# Substitutions in a minibinder against an Oceanospirillales DUF2383 protein

The target is a DUF2383 domain-containing protein from Oceanospirillales.

Target sequence: MDFETLSQWRRAVYCAAMASRNRNHVLLFSDMLKQDAAPFTKLQTKTWAYLEGELKSLDNLERFFNEFDQWQTELLKEQDSFGAEAAQQACQSLYSATYALLDESANDCELVQLSNQQLFTEMADMGSETDELIQRHNEFEREVFDLLTSGKPKRECILAVRKLATEEDESSLGISLD

Starting binder sequence: MDWRMYPLDESDFDRRADRRFRESFRELNAVRRAFRDDDDDDDRDRRRREYRAARDEFYDELEDALDEAR

Computed backbone of the complex, before any changes:
Amino acid sequence: MDFETLSQWRRAVYCAAMASRNRNHVLLFSDMLKQDAAPFTKLQTKTWAYLEGELKSLDNLERFFNEFDQWQTELLKEQDSFGAEAAQQACQSLYSATYALLDESANDCELVQLSNQQLFTEMADMGSETDELIQRHNEFEREVFDLLTSGKPKRECILAVRKLATEEDESSLGISLD
Amino acid sequence: MDWRMYPLDESDFDRRADRRFRESFRELNAVRRAFRDDDDDDDRDRRRREYRAARDEFYDELEDALDEAR
């Protein structure tokens, strides 16, 4: 993918899509620590709302971003498990999505993409089969990038990407609610 | 809650992850947080250069790890 050609809102949408695709990494890890994941889900909702034009205040979005960042820092503090790593990658994806809206020079798309690929590498190193999951994730990323480069009107594009990223419960690593 | 983690299981999820990426990731974000809380607008270009340097170091670490896995 050529992330250097993406406009600011397109960079934010890509990162938000990755965050939403992998939301269960955060929800699962938080659940295992008996912690509430509301700061993640609130910022996720507000970031999509801002991108879609329903939330207009950048100051409001930044308040939720700061609450989220404080929360995820404490959640992941002194955690070194694979589950923590997967949750951290999803949190970084949401951080990067929102940060792209707060600082137009930011472009974390490659960071978000490569960090997710590292999760597959570690999963394979543990002996798990990853080929089918990687193929499904590559298809997801291709569909997102195709929408972002399609020439669709901005709002229509954002709604289509959100639907794609949220309609399946299963994450890139195969994690879903029963 | 019941979670489906196939092909992973709970023991895989608890395994110790590679510290290189976890530490580099937190360091990158810490650099960004430190300069975002700074009220000095005259240092904006410096903050961007420092963030890019940290990001480039993260990419180098990631590229090395991916090469080792081949």
């Amino acid at each position: 993918m050529d992330f250097e050609t993406l406009s600011q809102w397109r960079r934010a949408v890509y990162c938000a899509a990755m965050a939403s695709r992998n939301r269960n990494h955060v929800l699962l890890f938080s659940d295992m620590l008996k912690q509430d994941a509301a700061p993640f889900t609130k910022l996720q909702t507000k970031t999509w709302a801002y991108l879609e034009g329903e939330l207009k205040s950048l100051d409001n979005l930044e308040r939720f971003f700061n609450e989220f960042d404080q929360w995820q820092t404490e959640l992941l503090k002194e955690q070194d498990s694979f589950g923590a790593e997967a949750a951290q990658q999803a949190c970084q994806s949401l951080y990067s999505a929102t940060y792209a809206l707060l600082d137009e020079s930011a472009n974390d798309c490659e960071l978000v993409q490569l960090s997710n690929q590292q999760l597959f590498t570690e999963m394979a190193d543990m002996g798990s089969e990853t080929d089918e999951l990687i193929q499904r994730h590559n298809e997801f990323e291709r569909e997102v990038f195709d929408l972002l480069t399609s020439g669709k009107p901005k709002r229509e594009c954002i709604l289509a990407v959100r639907k794609l990223a949220t309609e399946e419960d299963e994450s890139s690593l195969g994690i879903s609610l029963d | 809650m019941d979670w489906r983690m196939y092909p992973l299981d709970e023991s895989d999820f608890d395994r110790r992850a590679d510290r290189r990426f976890r530490e580099s990731f937190r360091e990158l974000n810490a650099v960004r947080r430190a300069f975002r809380d700074d009220d000095d607008d005259d240092d904006r270009d410096r903050r961007r250069r420092e963030y890019r340097a940290a990001r480039d170091e993260f990419y180098d670490e990631l590229e090395d790890a991916l090469d080792e896995a081949r």

All structures and binding effects described here are predicted by computation, and none is measured in a laboratory.

## 1. A17P

Binder loop residue A17 forms a backbone hydrogen bond with target D80 and rests against target E85. Carrying A17P, the binder is predicted to bind worse than the parent sequence, the best design so far. No reliable pose emerges. Proline lacks an amide hydrogen and restricts the backbone, which may not suit the loop in this sequence context.

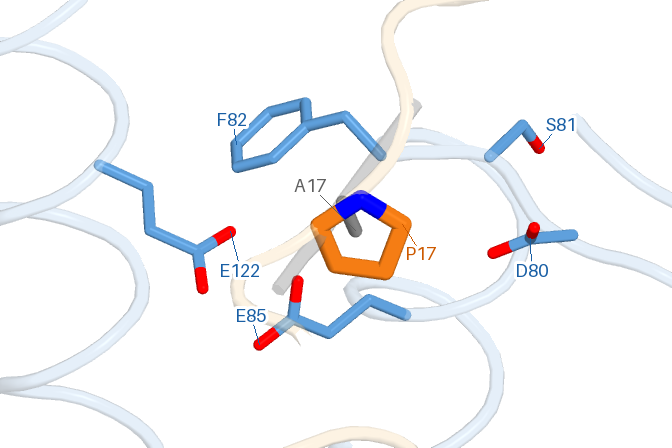
A17P, with the old side chain in gray, the new one in orange and target D80, S81, F82, E85 and E122 in blue. The close-ups each come from a single predicted structure, whose polar contacts are dashed; the text goes by what most predictions agree on, which may be fewer bonds.

## 2. P7F

Binder loop residue P7 lies against target M123, S128 and L133. On this prediction, P7F would weaken binding. The pose is uncertain, but phenylalanine may be too bulky or may fail to hold the loop's shape.

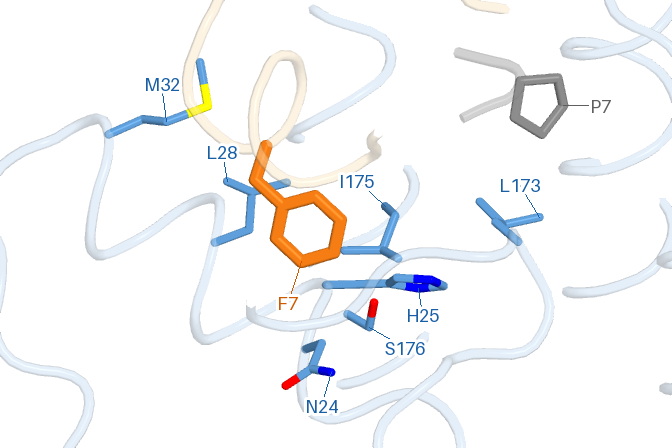
P7F laid onto the parent's pose, with target residues including N24, L28, M32 and I175.

## 3. Y51R

Y51, in binder helix 3, hydrogen-bonds to target D108. In the model, the Y51R variant looks neither better nor worse than the parent sequence, which is retained. Arginine finds no stable target contact despite its complementary charge, so the hydrogen bond may be dispensable or offset by shifts elsewhere.

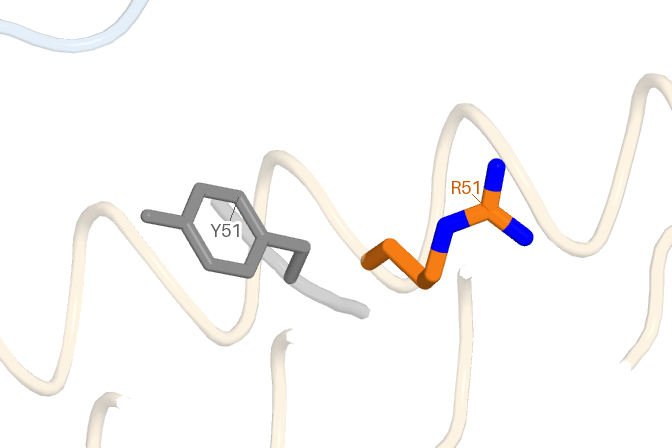
Y51R, with the parent laid onto the new pose and no target residue close enough to draw.

## 4. V31F and Y59K

V31, in binder helix 2, has no stable target contact, while Y59, in helix 3, touches target E110 and L111. Predicted binding with V31F and Y59K is probably tighter, and this design becomes the parent sequence. F31 remains unengaged, whereas K59 forms a salt bridge with target E110. Charge pairing is a plausible cause, although neither substitution is tested alone.

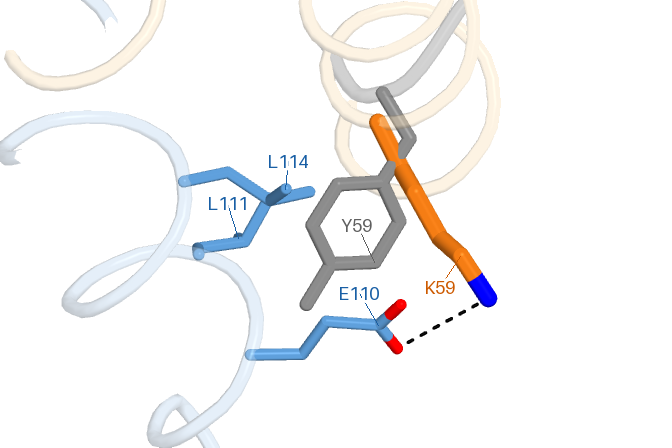
Y59K with target E110, L111 and L114.

## 5. F21Y

Binder loop residue F21 contacts target Q118. With F21Y, computed binding deteriorates. Tyrosine keeps the same contact, so the contacts do not explain the loss.

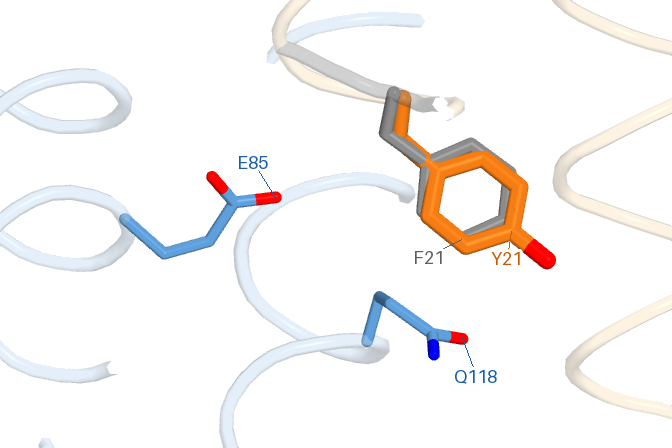
F21Y with target E85 and Q118.

## 6. R4W and F21L

Binder loop residue R4 hydrogen-bonds to target S176, partly through the backbone, and binder F21 meets target Q118. The modelled interface with R4W and F21L is likely far worse than that of the parent sequence. No dependable pose results. Losing either arginine's polar group or phenylalanine's ring could be responsible, and the effects cannot be separated.

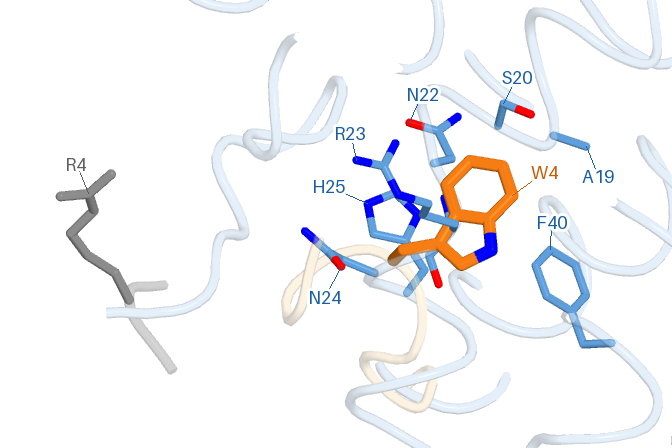
R4W laid onto the parent's pose, with target residues including R23, N24, H25 and F40.

## 7. R15M

Binder loop residue R15 pairs its backbone with target F82 and leans on target M126. Carrying R15M, the binder is expected to bind worse than the parent sequence. Methionine preserves both contacts, but binder F13 loses a backbone hydrogen bond to target S81, suggesting an indirect disturbance of the loop.

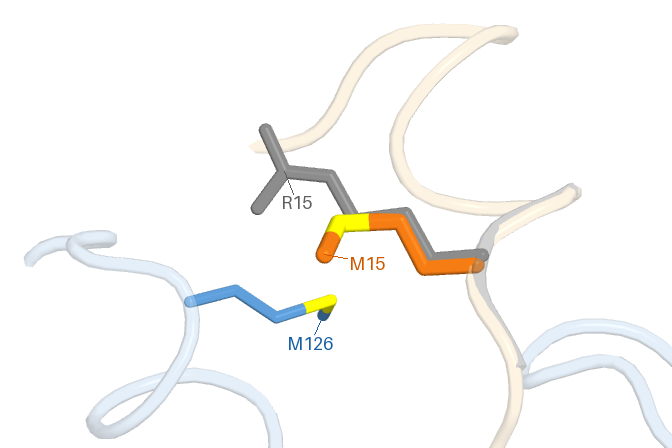
R15M with target M126.

## 8. L8T

Binder loop residue L8 sits against target M123. On this prediction, L8T would make binding much weaker. The variant cannot be placed reliably. Threonine is shorter and more polar, and probably covers the methionine poorly.

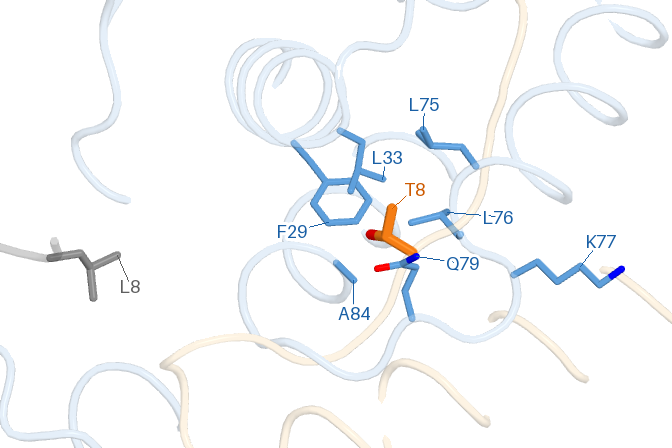
L8T laid onto the parent's pose, with target residues including F29, L33, L75 and L76.

## 9. P7G

P7G removes the binder loop's proline ring from beside target M123, S128 and L133. The variant looks like a far worse binder than the parent sequence in the model, and its pose is unresolved. Losses with both glycine and phenylalanine suggest that proline's compact, rigid shape matters here.

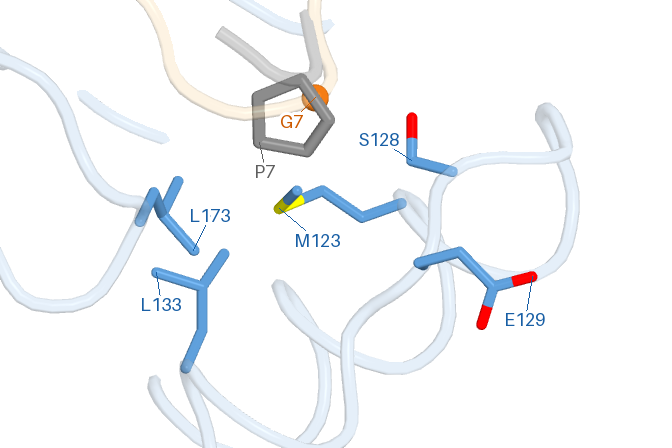
P7G with target M123, S128, E129, L133 and L173.

## 10. M1I and M5Q

In the binder's N-terminal loop, M1 touches target L177 and M5 touches target L28. Predicted binding with M1I and M5Q is probably looser than that of the parent sequence. No trustworthy pose is available. Branching at position 1 or polarity at position 5 could spoil packing against these leucines, but neither is isolated.

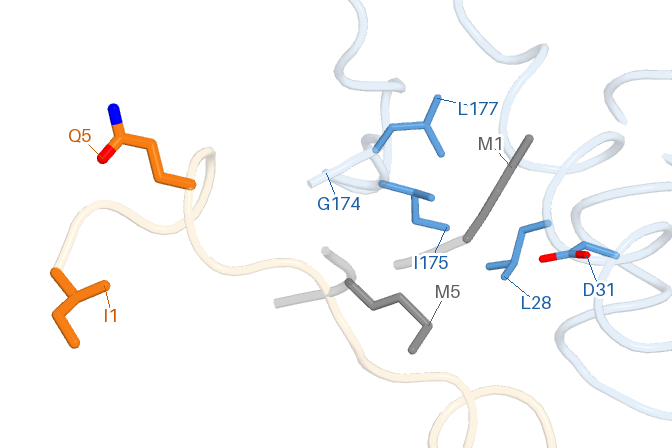
M1I and M5Q laid onto the parent's pose, with target L28, D31, G174, I175 and L177.

## 11. L62A

L62, in binder helix 3, contacts target L114. With L62A, computed binding declines. The pose is uncertain, but alanine is probably too short to maintain this hydrophobic contact.

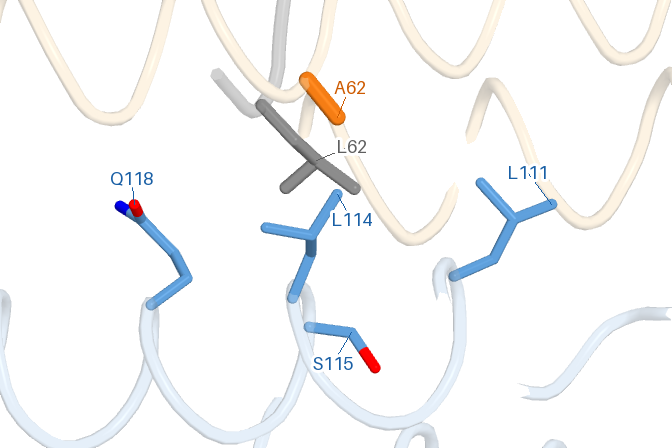
L62A with target L111, L114, S115 and Q118.

## 12. F25Y

F25, in binder helix 2, lies against target Q88, Q92, L111 and S115. The modelled interface with F25Y is likely far better than that of the parent sequence, and the substitution is carried forward. Y25 keeps only the Q88 contact, but binder F35 now reaches target F65 and L102, and binder R32 gains a backbone hydrogen bond with target Y95. The benefit may come from a resettling of helix 2.

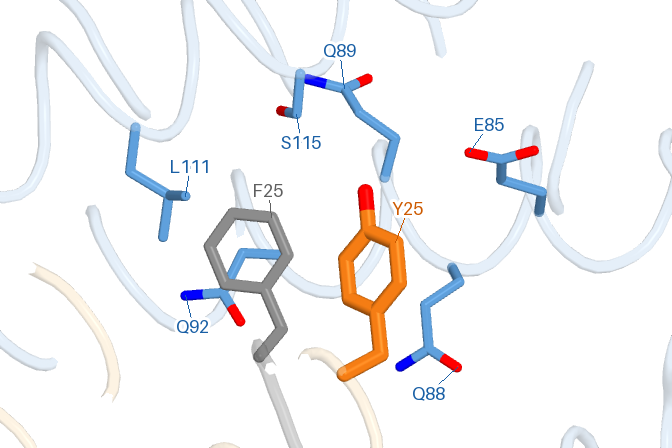
F25Y with target E85, Q88, Q89, Q92, L111 and S115.

## 13. A17P

A17P is now applied to a parent sequence containing V31F, Y59K and F25Y, in which binder A17 still bonds to the backbone of target D80 and touches target E85. On this prediction, the substitution would strengthen binding, and it is kept. P17 instead rests on target S81, F82 and E122, while binder R20 gains contact with target D80 and binder F21 a backbone hydrogen bond to target E85. The contrast with design 1 suggests that the intervening substitutions allow a loop arrangement that suits proline.

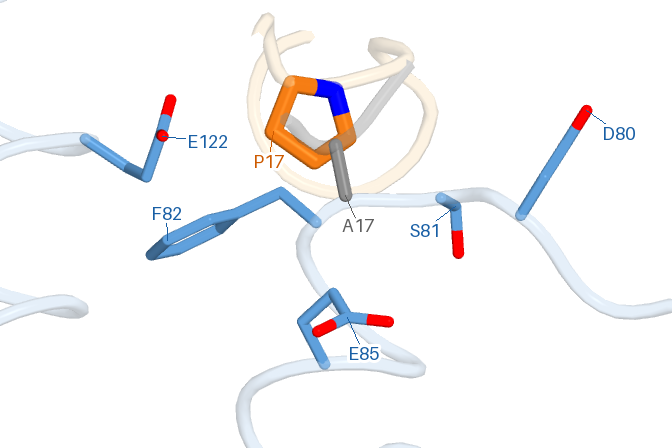
A17P with target D80, S81, F82, E85 and E122.

## 14. F21Y

Binder F21 now makes backbone hydrogen bonds to target E85 and Q88 as well as touching target Q118. In the model, the F21Y variant looks like a far worse binder than the parent sequence. Y21 keeps the Q118 contact and hydrogen-bonds to target E122, but both backbone bonds disappear. Together with design 5, this suggests that the site accommodates a hydroxyl poorly, even when a bonding partner is available.

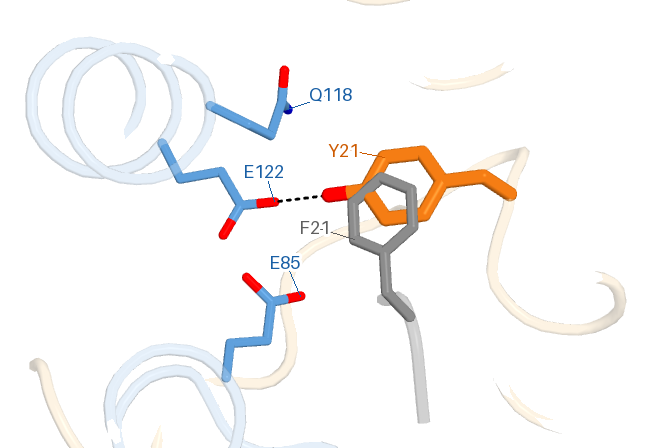
F21Y, with the parent laid onto the new pose, beside target E85, Q118 and E122.

## 15. R32L

R32, in binder helix 2, lies along target Y95 and Y99, hydrogen-bonds to target S96 and forms a salt bridge with target D108. Predicted binding with R32L is probably much looser than that of the parent sequence. Leucine retains only the Y95 contact, apparently lacking the reach and charge that this site favors.

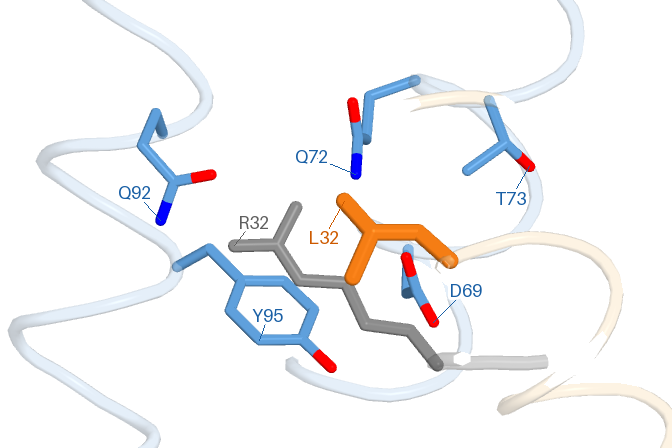
R32L, with the parent laid onto the new pose, beside target D69, Q72, T73, Q92 and Y95.

## 16. F35H

F35, also in binder helix 2, rests against target Y99 and D103. With F35H, computed binding deteriorates sharply. Histidine holds no stable target contact, so its smaller, more polar ring probably cannot replace the phenyl packing.

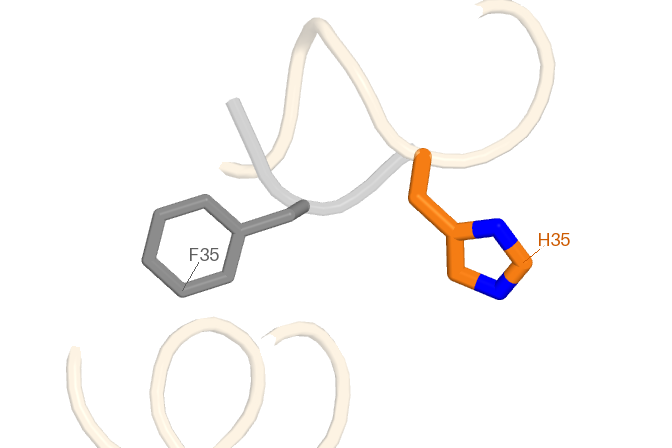
F35H, with the parent laid onto the new pose and no target residue close enough to draw.

## Final design and target preferences

Design 13 is the best overall, carrying A17P, F25Y, V31F and Y59K. It is predicted to bind far better than the starting sequence, and its interface is modelled with confidence.

Final binder sequence: MDWRMYPLDESDFDRRPDRRFRESYRELNAFRRAFRDDDDDDDRDRRRREYRAARDEFKDELEDALDEAR

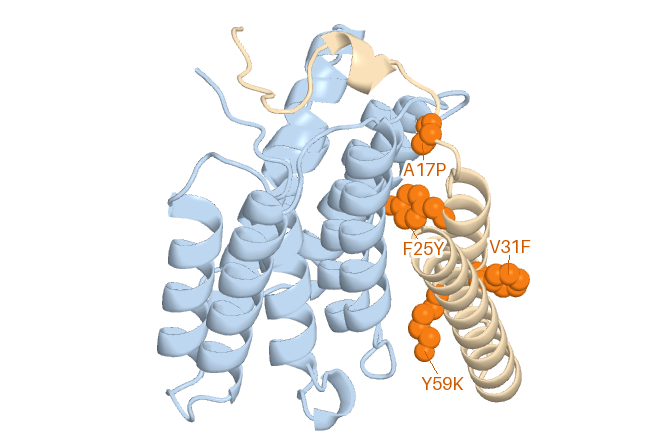
The final complex, with the target in pale blue, the binder in pale orange and the side chains that differ from the start as orange spheres.

The predictions favor a binder whose N-terminal loop supplies nonpolar packing: a rigid P7 and a hydrophobic L8 against target M123, with M1 and M5 retained as a pair. Binder W3 and F13 also pack around target L28 and I175, although neither is varied. Further along the binder, arginine is preferred to methionine at 15 and phenylalanine to tyrosine at 21. Proline at 17 helps only in the later background.

On binder helix 2, the predictions favor tyrosine at 25, which in the final model hydrogen-bonds to target Q72 and the backbone of target Q92. They also favor a long, positive R32 paired with target D108 and a nonpolar F35 ring against target Y99. On helix 3, they favor a full-sized hydrophobic L62 against target L114, and possibly a positive K59 opposite target E110, whose effect is not separated from V31F.

The predictions argue against shrinking the hydrophobic contacts, adding polarity to the binder rings at 21 and 35, and removing the charge at 32. They also caution against judging a loop substitution from a single parent sequence.